Client: My target is a DUF3168 domain-containing protein from Acinetobacter, possibly one domain of a longer chain. I have an 86-residue minibinder against it.
Target sequence: MMTLSEAEKAIYQKIGQFNGVEKANLRIPNQPTVDGKPFVPPTNKLWCRVYIQYGDSQIAGIGNGPCIRDIGLISIQCFAPKNTGTIAMANLCDQWRDFLQSFGVSHLEVYKVHAPQSMDDDNFYANIVRAEFRVN
Starting binder: SHYRFRSLEDFVRAARELAREMGVRMSDRELRRMADNLWRLYRAQRGGASLRESFRRLSRIEREFGPGDAYAASLLWELYAKLLNQ

This is the structural model for those sequences.
């Protein structure tokens, strides 16, 4: 059985292998920046911010007793410069969905990957990709 | 325990400096509210709040300050990181 802290570590470690944006532009909570300076969203490149939300524990299994699972949501916020078309964002979102659908982490199952959704932002063209997971 | 930020005012000062460094435009009133919310969240974590409760509170703070403004959201996350690593 994987604990919530083990799940978080495993998810963020796997997310760090994504290569659809420069590593400096893939932001994970409380991770060091490449140059040691505060991250400032770039205005001329695609960039992403990732976070996890855990839901309540879910009883699973039928028959001889309950099996408790934790469930959660991985949120990938994707940002592009405004007025640069839609194709780069569509490709980035496709890459994220493929990556999340093949998310091979032991004791953790991504069971649903949502279609990209539009997200409003004052400064960027933005979409969000969400994936639902459970921890066994 | 030894904290780098000795008071809310120390943290608000750091928030102003960081916002300036990052080029984030935010009123002083809003910046102080963001800092205060993060300060209270951090203090609750040190007082025993669970990981799930901490993420729920942080999500609520982000919904207040972050929607439609990726720069404000980035500032929020960078400020929270400063609290966690002090």
């Amino acid at each position: 059985m994987m604990t919530l802290s083990e799940a978080e570590k495993a998810i963020y470690q796997k997310i760090g292998q994504f290569n659809g944006v420069e590593k400096a532009n893939l932001r994970i909570p409380n991770q060091p920046t490449v140059d040691g300076k505060p991250f400032v969203p770039p205005t001329n490149k695609l960039w992403c911010r990732v976070y996890i939300q855990y839901g309540d524990s879910q009883i699973a299994g039928i028959g001889n007793g309950p099996c408790i699972r934790d469930i959660g949501l991985i949120s990938i916020q994707c940002f592009a410069p405004k007025n640069t078309g839609t194709i780069a964002m569509a490709n980035l979102c496709d890459q994220w969905r493929d990556f999340l659908q093949s998310f091979g982490v032991s004791h953790l199952e991504v069971y649903k990957v949502h279609a990209p959704q539009s997200m409003d932002d004052d400064n960027f063209y933005a979409n969000i990709v969400r994936a639902e997971f459970r921890v066994n | 325990s030894h904290y780098r930020f000795r008071s809310l005012e120390d943290f608000v000062r750091a928030a102003r400096e960081l916002a300036r460094e990052m080029g984030v435009r935010m009123s002083d009133r809003e910046l102080r509210r963001m800092a205060d919310n993060l300060w209270r969240l951090y203090r609750a974590q040190r007082g025993g709040a669970s990981l799930r409760e901490s993420f729920r509170r942080l999500s609520r703070i982000e919904r207040e300050f972050g929607p439609g403004d990726a720069y404000a959201a980035s500032l929020l996350w960078e400020l929270y990181a400063k609290l966690l690593n002090q």
Where does the binder sit?

Consultant: On a surface of strands and loops. The target's Trp47, Arg49, Tyr51 and Phe79 lie on strands, flanked by loops carrying Arg27 to Pro32, Pro38 to Pro41 and Asp120 to Phe124. Leu4, Ser5 and Glu8 add a helical edge. The binder's helix 4 crosses the strands and the proline-rich loop, helix 3 meets the Leu4 and Tyr54 side, and helix 1 touches Pro38 and Val40. Structures and effects alike are computed, not measured: each effect I report rests on how a structure prediction model scores the interface.

Client: Start with helix 3. Would ordering F55V give me a better binder than I have now?

Consultant: Yes, a better binder is predicted, so Val55 joins the running best. The binder's Phe55 only grazes the target's Glu8 and Ile52, whereas Val55 packs against Tyr54. Neighbouring Leu51 also gains contacts with Ser5, Glu8 and Tyr54. Perhaps the smaller side chain lets the helix settle closer.

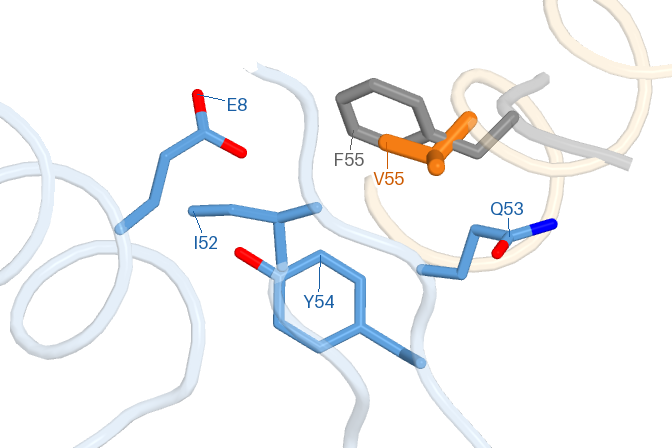
F55V on the binder, with the old side chain in gray, the new one in orange and the target's Glu8, Ile52, Gln53 and Tyr54 in blue. These views use one predicted model apiece and draw its polar contacts as dashes; only those that persist from model to model count as bonds in the text.

Client: Next, helix 4. Does W77Y + K82F improve binding, or is it a liability?

Consultant: The prediction is that it improves binding, and both replacements carry forward. Trp77 lies across the target's Ile28, Pro29, Arg49 and Tyr51; Tyr77 keeps only Arg49. Lys82 has no steady contact, while Phe82 reaches Pro38, a plausible match of two nonpolar groups. This round can't say which replacement helps.

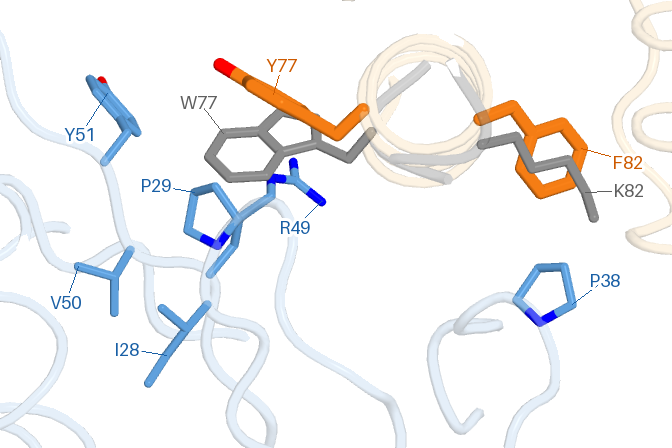
W77Y and K82F on the binder, near the target's Ile28, Pro29, Pro38, Arg49, Val50 and Tyr51.

Client: Then let's separate them. With Phe82 kept, is the Y77W variant worth pursuing for binding?

Consultant: No, it is predicted to bind far worse, so Tyr77 stays. Trp77 touches the target's Pro29 and Tyr51 as well as Arg49, so the contacts don't explain the drop. It does show that, beside Phe82, tyrosine is strongly preferred here. What Phe82 adds by itself remains open.

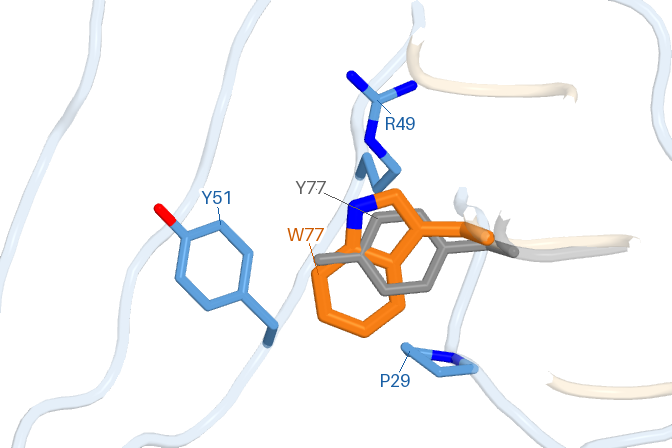
Y77W on the binder, beside the target's Pro29, Arg49 and Tyr51.

Client: Ala70 begins helix 4. If the A70G variant were made, would it lose grip on the target?

Consultant: Yes, its grip is expected to loosen greatly, and Ala70 stays. Alanine's small methyl group packs among the target's Trp47, Phe79 and Phe124, while its backbone hydrogen-bonds to Asp121. With glycine, the model no longer settles on a reliable placement. Glycine lacks that methyl and makes a helix more flexible, which may be why.

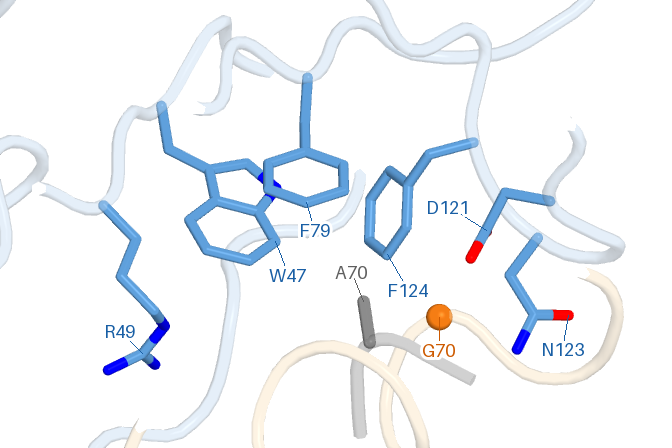
A70G on the binder, with the target's Trp47, Arg49, Phe79, Asp121, Asn123 and Phe124.

Client: Would you tell me where E62D + G68T stands relative to the running best in terms of binding the target?

Consultant: Far behind it, by prediction; neither replacement is kept. Glu62 lightly touches the target's Arg49 and Gln77, and Gly68 shares a backbone-to-backbone hydrogen bond with Asp122. The variant has no dependable modelled placement, so its new contacts can't be read, and the pair leaves the blame unassigned.

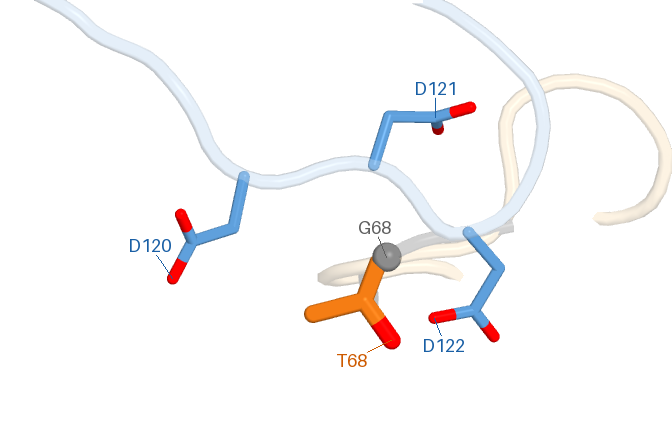
G68T on the binder's loop, near the target's Asp120, Asp121 and Asp122.

Client: Back to position 70, with something larger and polar. Would ordering A70N give me a better binder than I have now?

Consultant: No, a far worse binder is predicted, and Ala70 remains. The same pocket of Trp47, Phe79 and Phe124 is at stake, and again the model can't place the variant with confidence. Asparagine is bulkier and polar, probably a poor fit among those aromatic rings. Taken with the glycine result, this suggests a narrow tolerance.

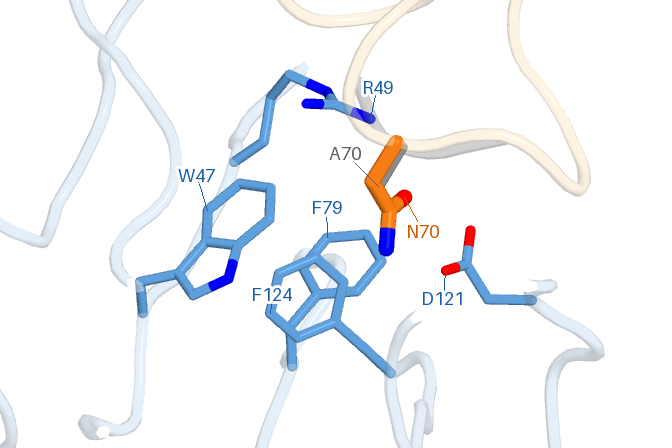
A70N laid onto the earlier design's pose, with the target's Trp47, Arg49, Phe79, Asp121 and Phe124.

Client: Does S59V + L84M improve binding, or is it a liability?

Consultant: It's a marked liability in the prediction, so the running best stands. Ser59 sits lightly against the target's Gln53; Val59 packs on Tyr51 instead. Met84 keeps Leu84's contact with Asn30, but Phe82 loses Pro38. Valine can't hydrogen-bond through its side chain as serine can, which may matter near Gln53. The two effects aren't separated.

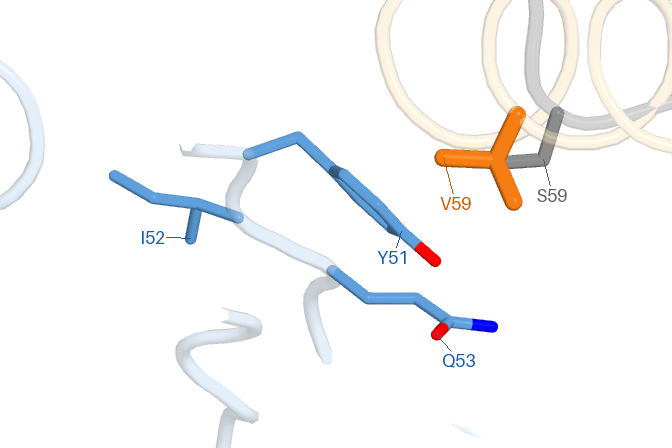
S59V on the binder, near the target's Tyr51, Ile52 and Gln53.

Client: Is the E78Y variant worth pursuing for binding?

Consultant: No, it is predicted to bind far worse, and Glu78 stays. Glu78 forms a salt bridge with the target's Arg27, hydrogen-bonds to the backbone of Phe39 and packs against Pro38 and Phe39. Tyrosine has no negative charge to offer Arg27, a likely part of the loss. The variant's own placement is too uncertain to read.

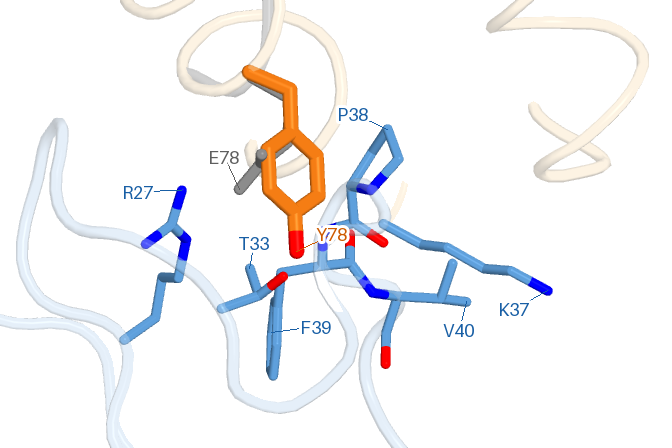
E78Y laid onto the earlier design's pose, with the target's Arg27, Thr33, Lys37, Pro38, Phe39 and Val40.

Client: If the Y71L + L84F variant were made, would it lose grip on the target?

Consultant: Yes, its grip is expected to loosen, though less drastically than in the last few rounds; the running best is unchanged. Leu71 still packs on the target's Pro41, Asn123 and Phe124, as Tyr71 does. Phe84 only skims Asn30, where Leu84 packs. Farther away, Arg52 loses its salt bridge with Asp70. The poorer fit at 84 may contribute, but the pair hides each share.

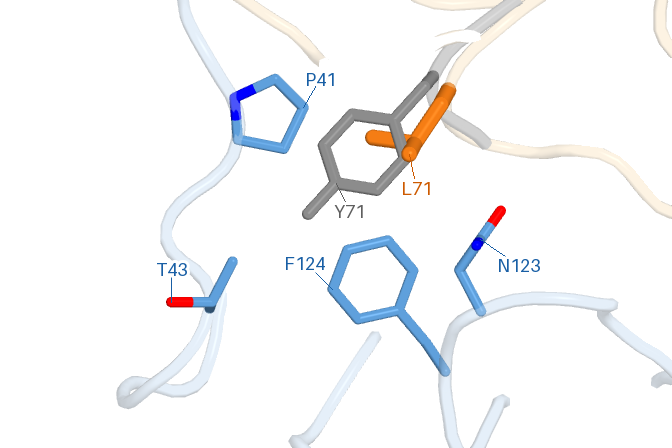
Y71L on the binder, near the target's Pro41, Thr43, Asn123 and Phe124.

Client: Where does E78W + L84R stand relative to the running best in terms of binding the target?

Consultant: Far behind, as predicted, so Glu78 and Leu84 both stay. Trp78, like tyrosine, gives up the charge that pairs with the target's Arg27. Arg84 replaces a nonpolar contact at Asn30 with a positive charge. No trustworthy arrangement emerges, so the damage can't be divided between them.

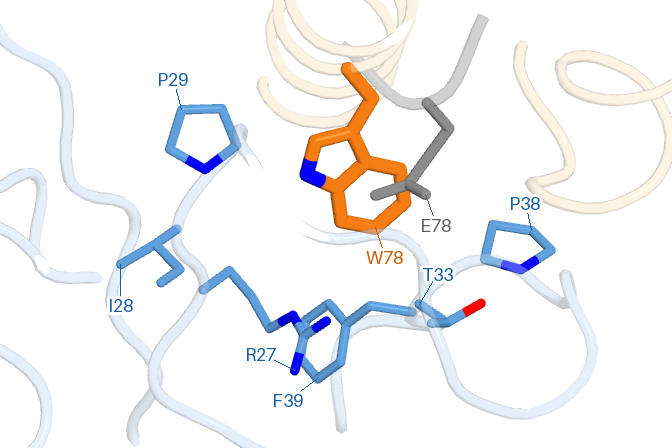
E78W on the binder, near the target's Arg27, Ile28, Pro29, Thr33, Pro38 and Phe39.

Client: Would ordering A73L give me a better binder than I have now?

Consultant: No, a far worse binder is predicted, and Ala73 stays. Ala73 hardly meets the target's Arg49, while Leu73 packs on it. Yet Leu51 loses Glu8, Arg52 loses Tyr54 and Phe82 loses Pro38. The added bulk may upset the fit elsewhere.

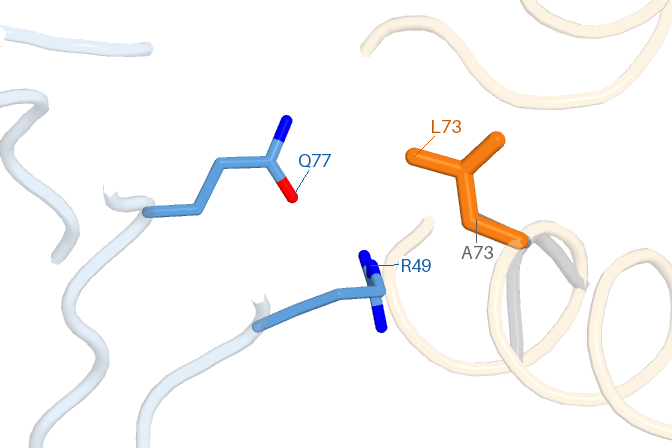
A73L on the binder, beside the target's Arg49 and Gln77.

Client: Earlier, E62D came paired with G68T. Does E62D alone improve binding, or is it a liability?

Consultant: Alone, it's a severe liability by prediction, and Glu62 stays. Aspartate keeps the negative charge but is one carbon shorter, so it may not reach the target's Arg49 and Gln77 as glutamate does. The modelled placement is again unreliable. This replacement is damaging without G68T, whose own effect is still unknown.

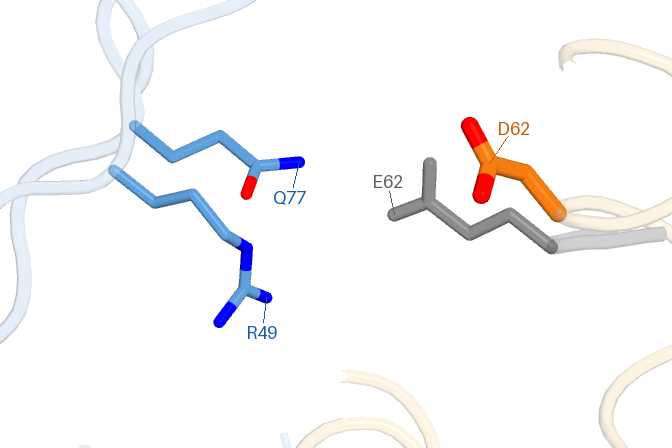
E62D laid onto the earlier design's pose, with the target's Arg49 and Gln77.

Client: Is the M22Y + L51D variant worth pursuing for binding?

Consultant: No, it is predicted to bind worse, so neither replacement is adopted. Tyr22 gains ground, packing on the target's Phe39, Val40 and Pro41 and hydrogen-bonding to the backbone of Phe39; Met22 touches only Val40. Asp51, however, drops Leu51's contacts with Leu4, Glu8 and Tyr54. Swapping a nonpolar side chain for a charged one there is the likelier cost, though the pair doesn't prove it.

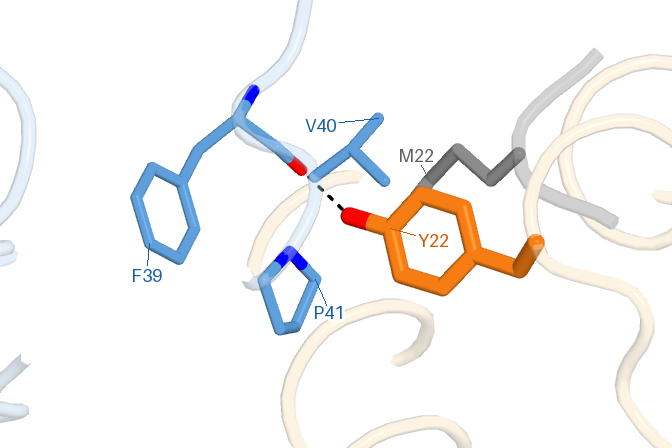
M22Y on the binder, near the target's Phe39, Val40 and Pro41.

Client: If the A81R variant were made, would it lose grip on the target?

Consultant: No, its grip is expected to tighten, and Arg81 enters the running best. Ala81 scarcely reaches the target's Asn30, while Arg81 packs against it. Arg81 also lies near Arg27, a like charge, so the longer side chain's added contact presumably outweighs some repulsion. Glu21 and Met22 regain Pro38, although Phe82 loses it.

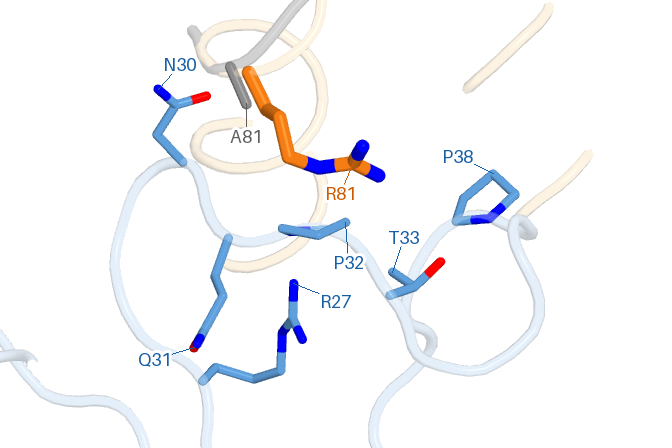
A81R on the binder, near the target's Arg27, Asn30, Gln31, Pro32, Thr33 and Pro38.

Client: Where does V55S stand relative to the running best in terms of binding the target?

Consultant: About level, by prediction, so Val55 is retained. Both side chains pack on the target's Tyr54, and Ser55 adds a hydrogen bond to the backbone of Ile52. That bond may roughly offset the nonpolar surface given up.

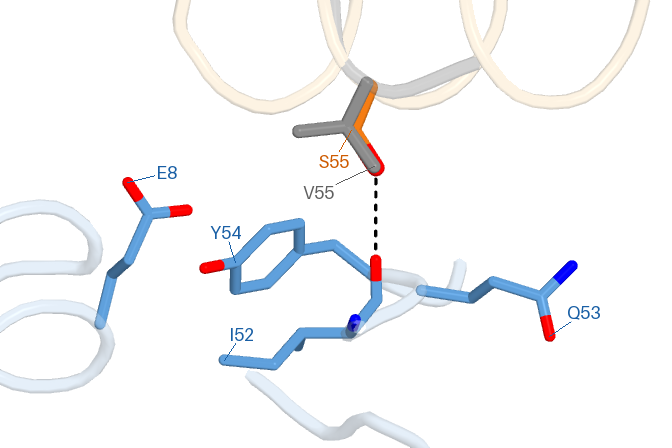
V55S on the binder, near the target's Glu8, Ile52, Gln53 and Tyr54.

Client: Would ordering L84Q give me a better binder than I have now?

Consultant: No, a far worse binder is predicted, and Leu84 stays. Gln84 still packs on the target's Asn30, so that contact doesn't explain the fall. Elsewhere, Glu78 loses its hydrogen bond to Phe39's backbone and Leu51 loses Tyr54. A polar side chain may simply suit this spot less well.

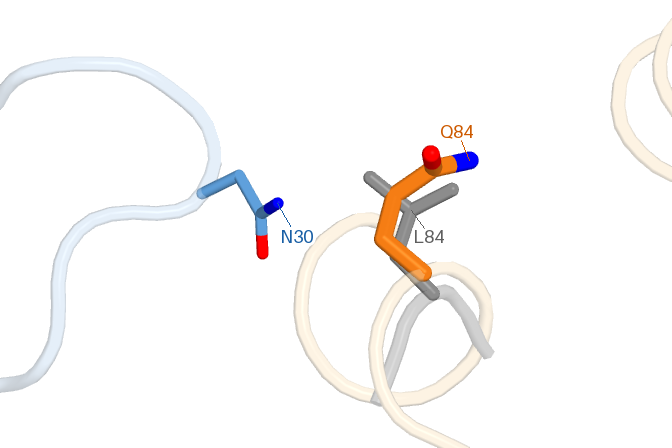
L84Q on the binder, beside the target's Asn30.

Client: Phenylalanine at 84 was tried only alongside Y71L. Does L84F alone improve binding, or is it a liability?

Consultant: It's a heavy liability in the prediction, and Leu84 stays. Phe84 has no steady contact with the target's Asn30, and Leu51 loses Glu8 and Tyr54. The larger, rigid ring probably fits poorly where leucine fits well.

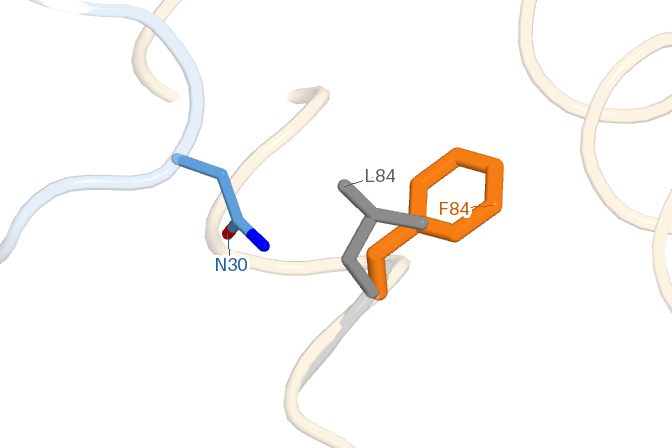
L84F on the binder, beside the target's Asn30.

Client: So which design comes out on top?

Consultant: The one carrying F55V, W77Y, K82F and A81R. It is predicted to bind far better than the starting design, with a confidently modelled interface.
Final binder: SHYRFRSLEDFVRAARELAREMGVRMSDRELRRMADNLWRLYRAQRGGASLRESVRRLSRIEREFGPGDAYAASLLYELYRFLLNQ

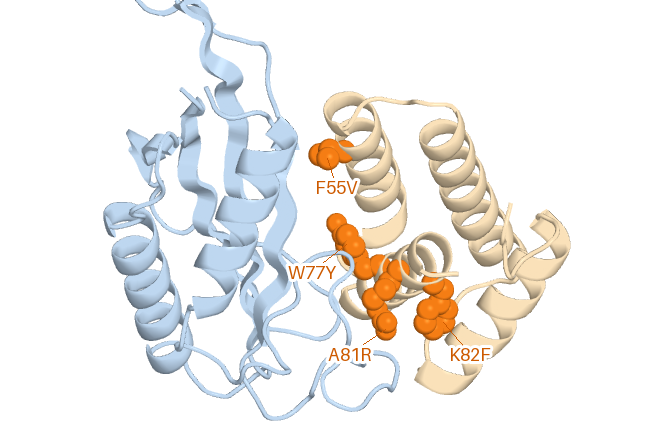
The whole final complex, with the target in pale blue, the binder in pale orange and the side chains that differ from the start as orange spheres.

Client: What does this target want from a binder?

Consultant: The predictions favor alanine at 70, small enough for the pocket of Trp47, Phe79 and Phe124; glycine and asparagine both fail there. They favor glutamate at 78, facing Arg27 and Phe39's backbone, and at 62, where even aspartate is costly. Leucine suits 84: glutamine and phenylalanine each hurt alone, and methionine and arginine appear only in losing pairs.

On helix 3, keep 55 compact, as valine or serine, and keep leucine at 51 against Leu4 and Tyr54, though its replacement is tested only in a pair. Arginine at 81 helps by reaching Asn30. Tyrosine beats tryptophan at 77, at least beside Phe82, whose own value is unproven.

Avoid bulk at 73, and don't count contacts alone: Trp77 and Leu73 both touch more of the target nearby, yet are predicted to bind far worse. Positions 22, 59, 68 and 71 change only in pairs, so their lessons stay open.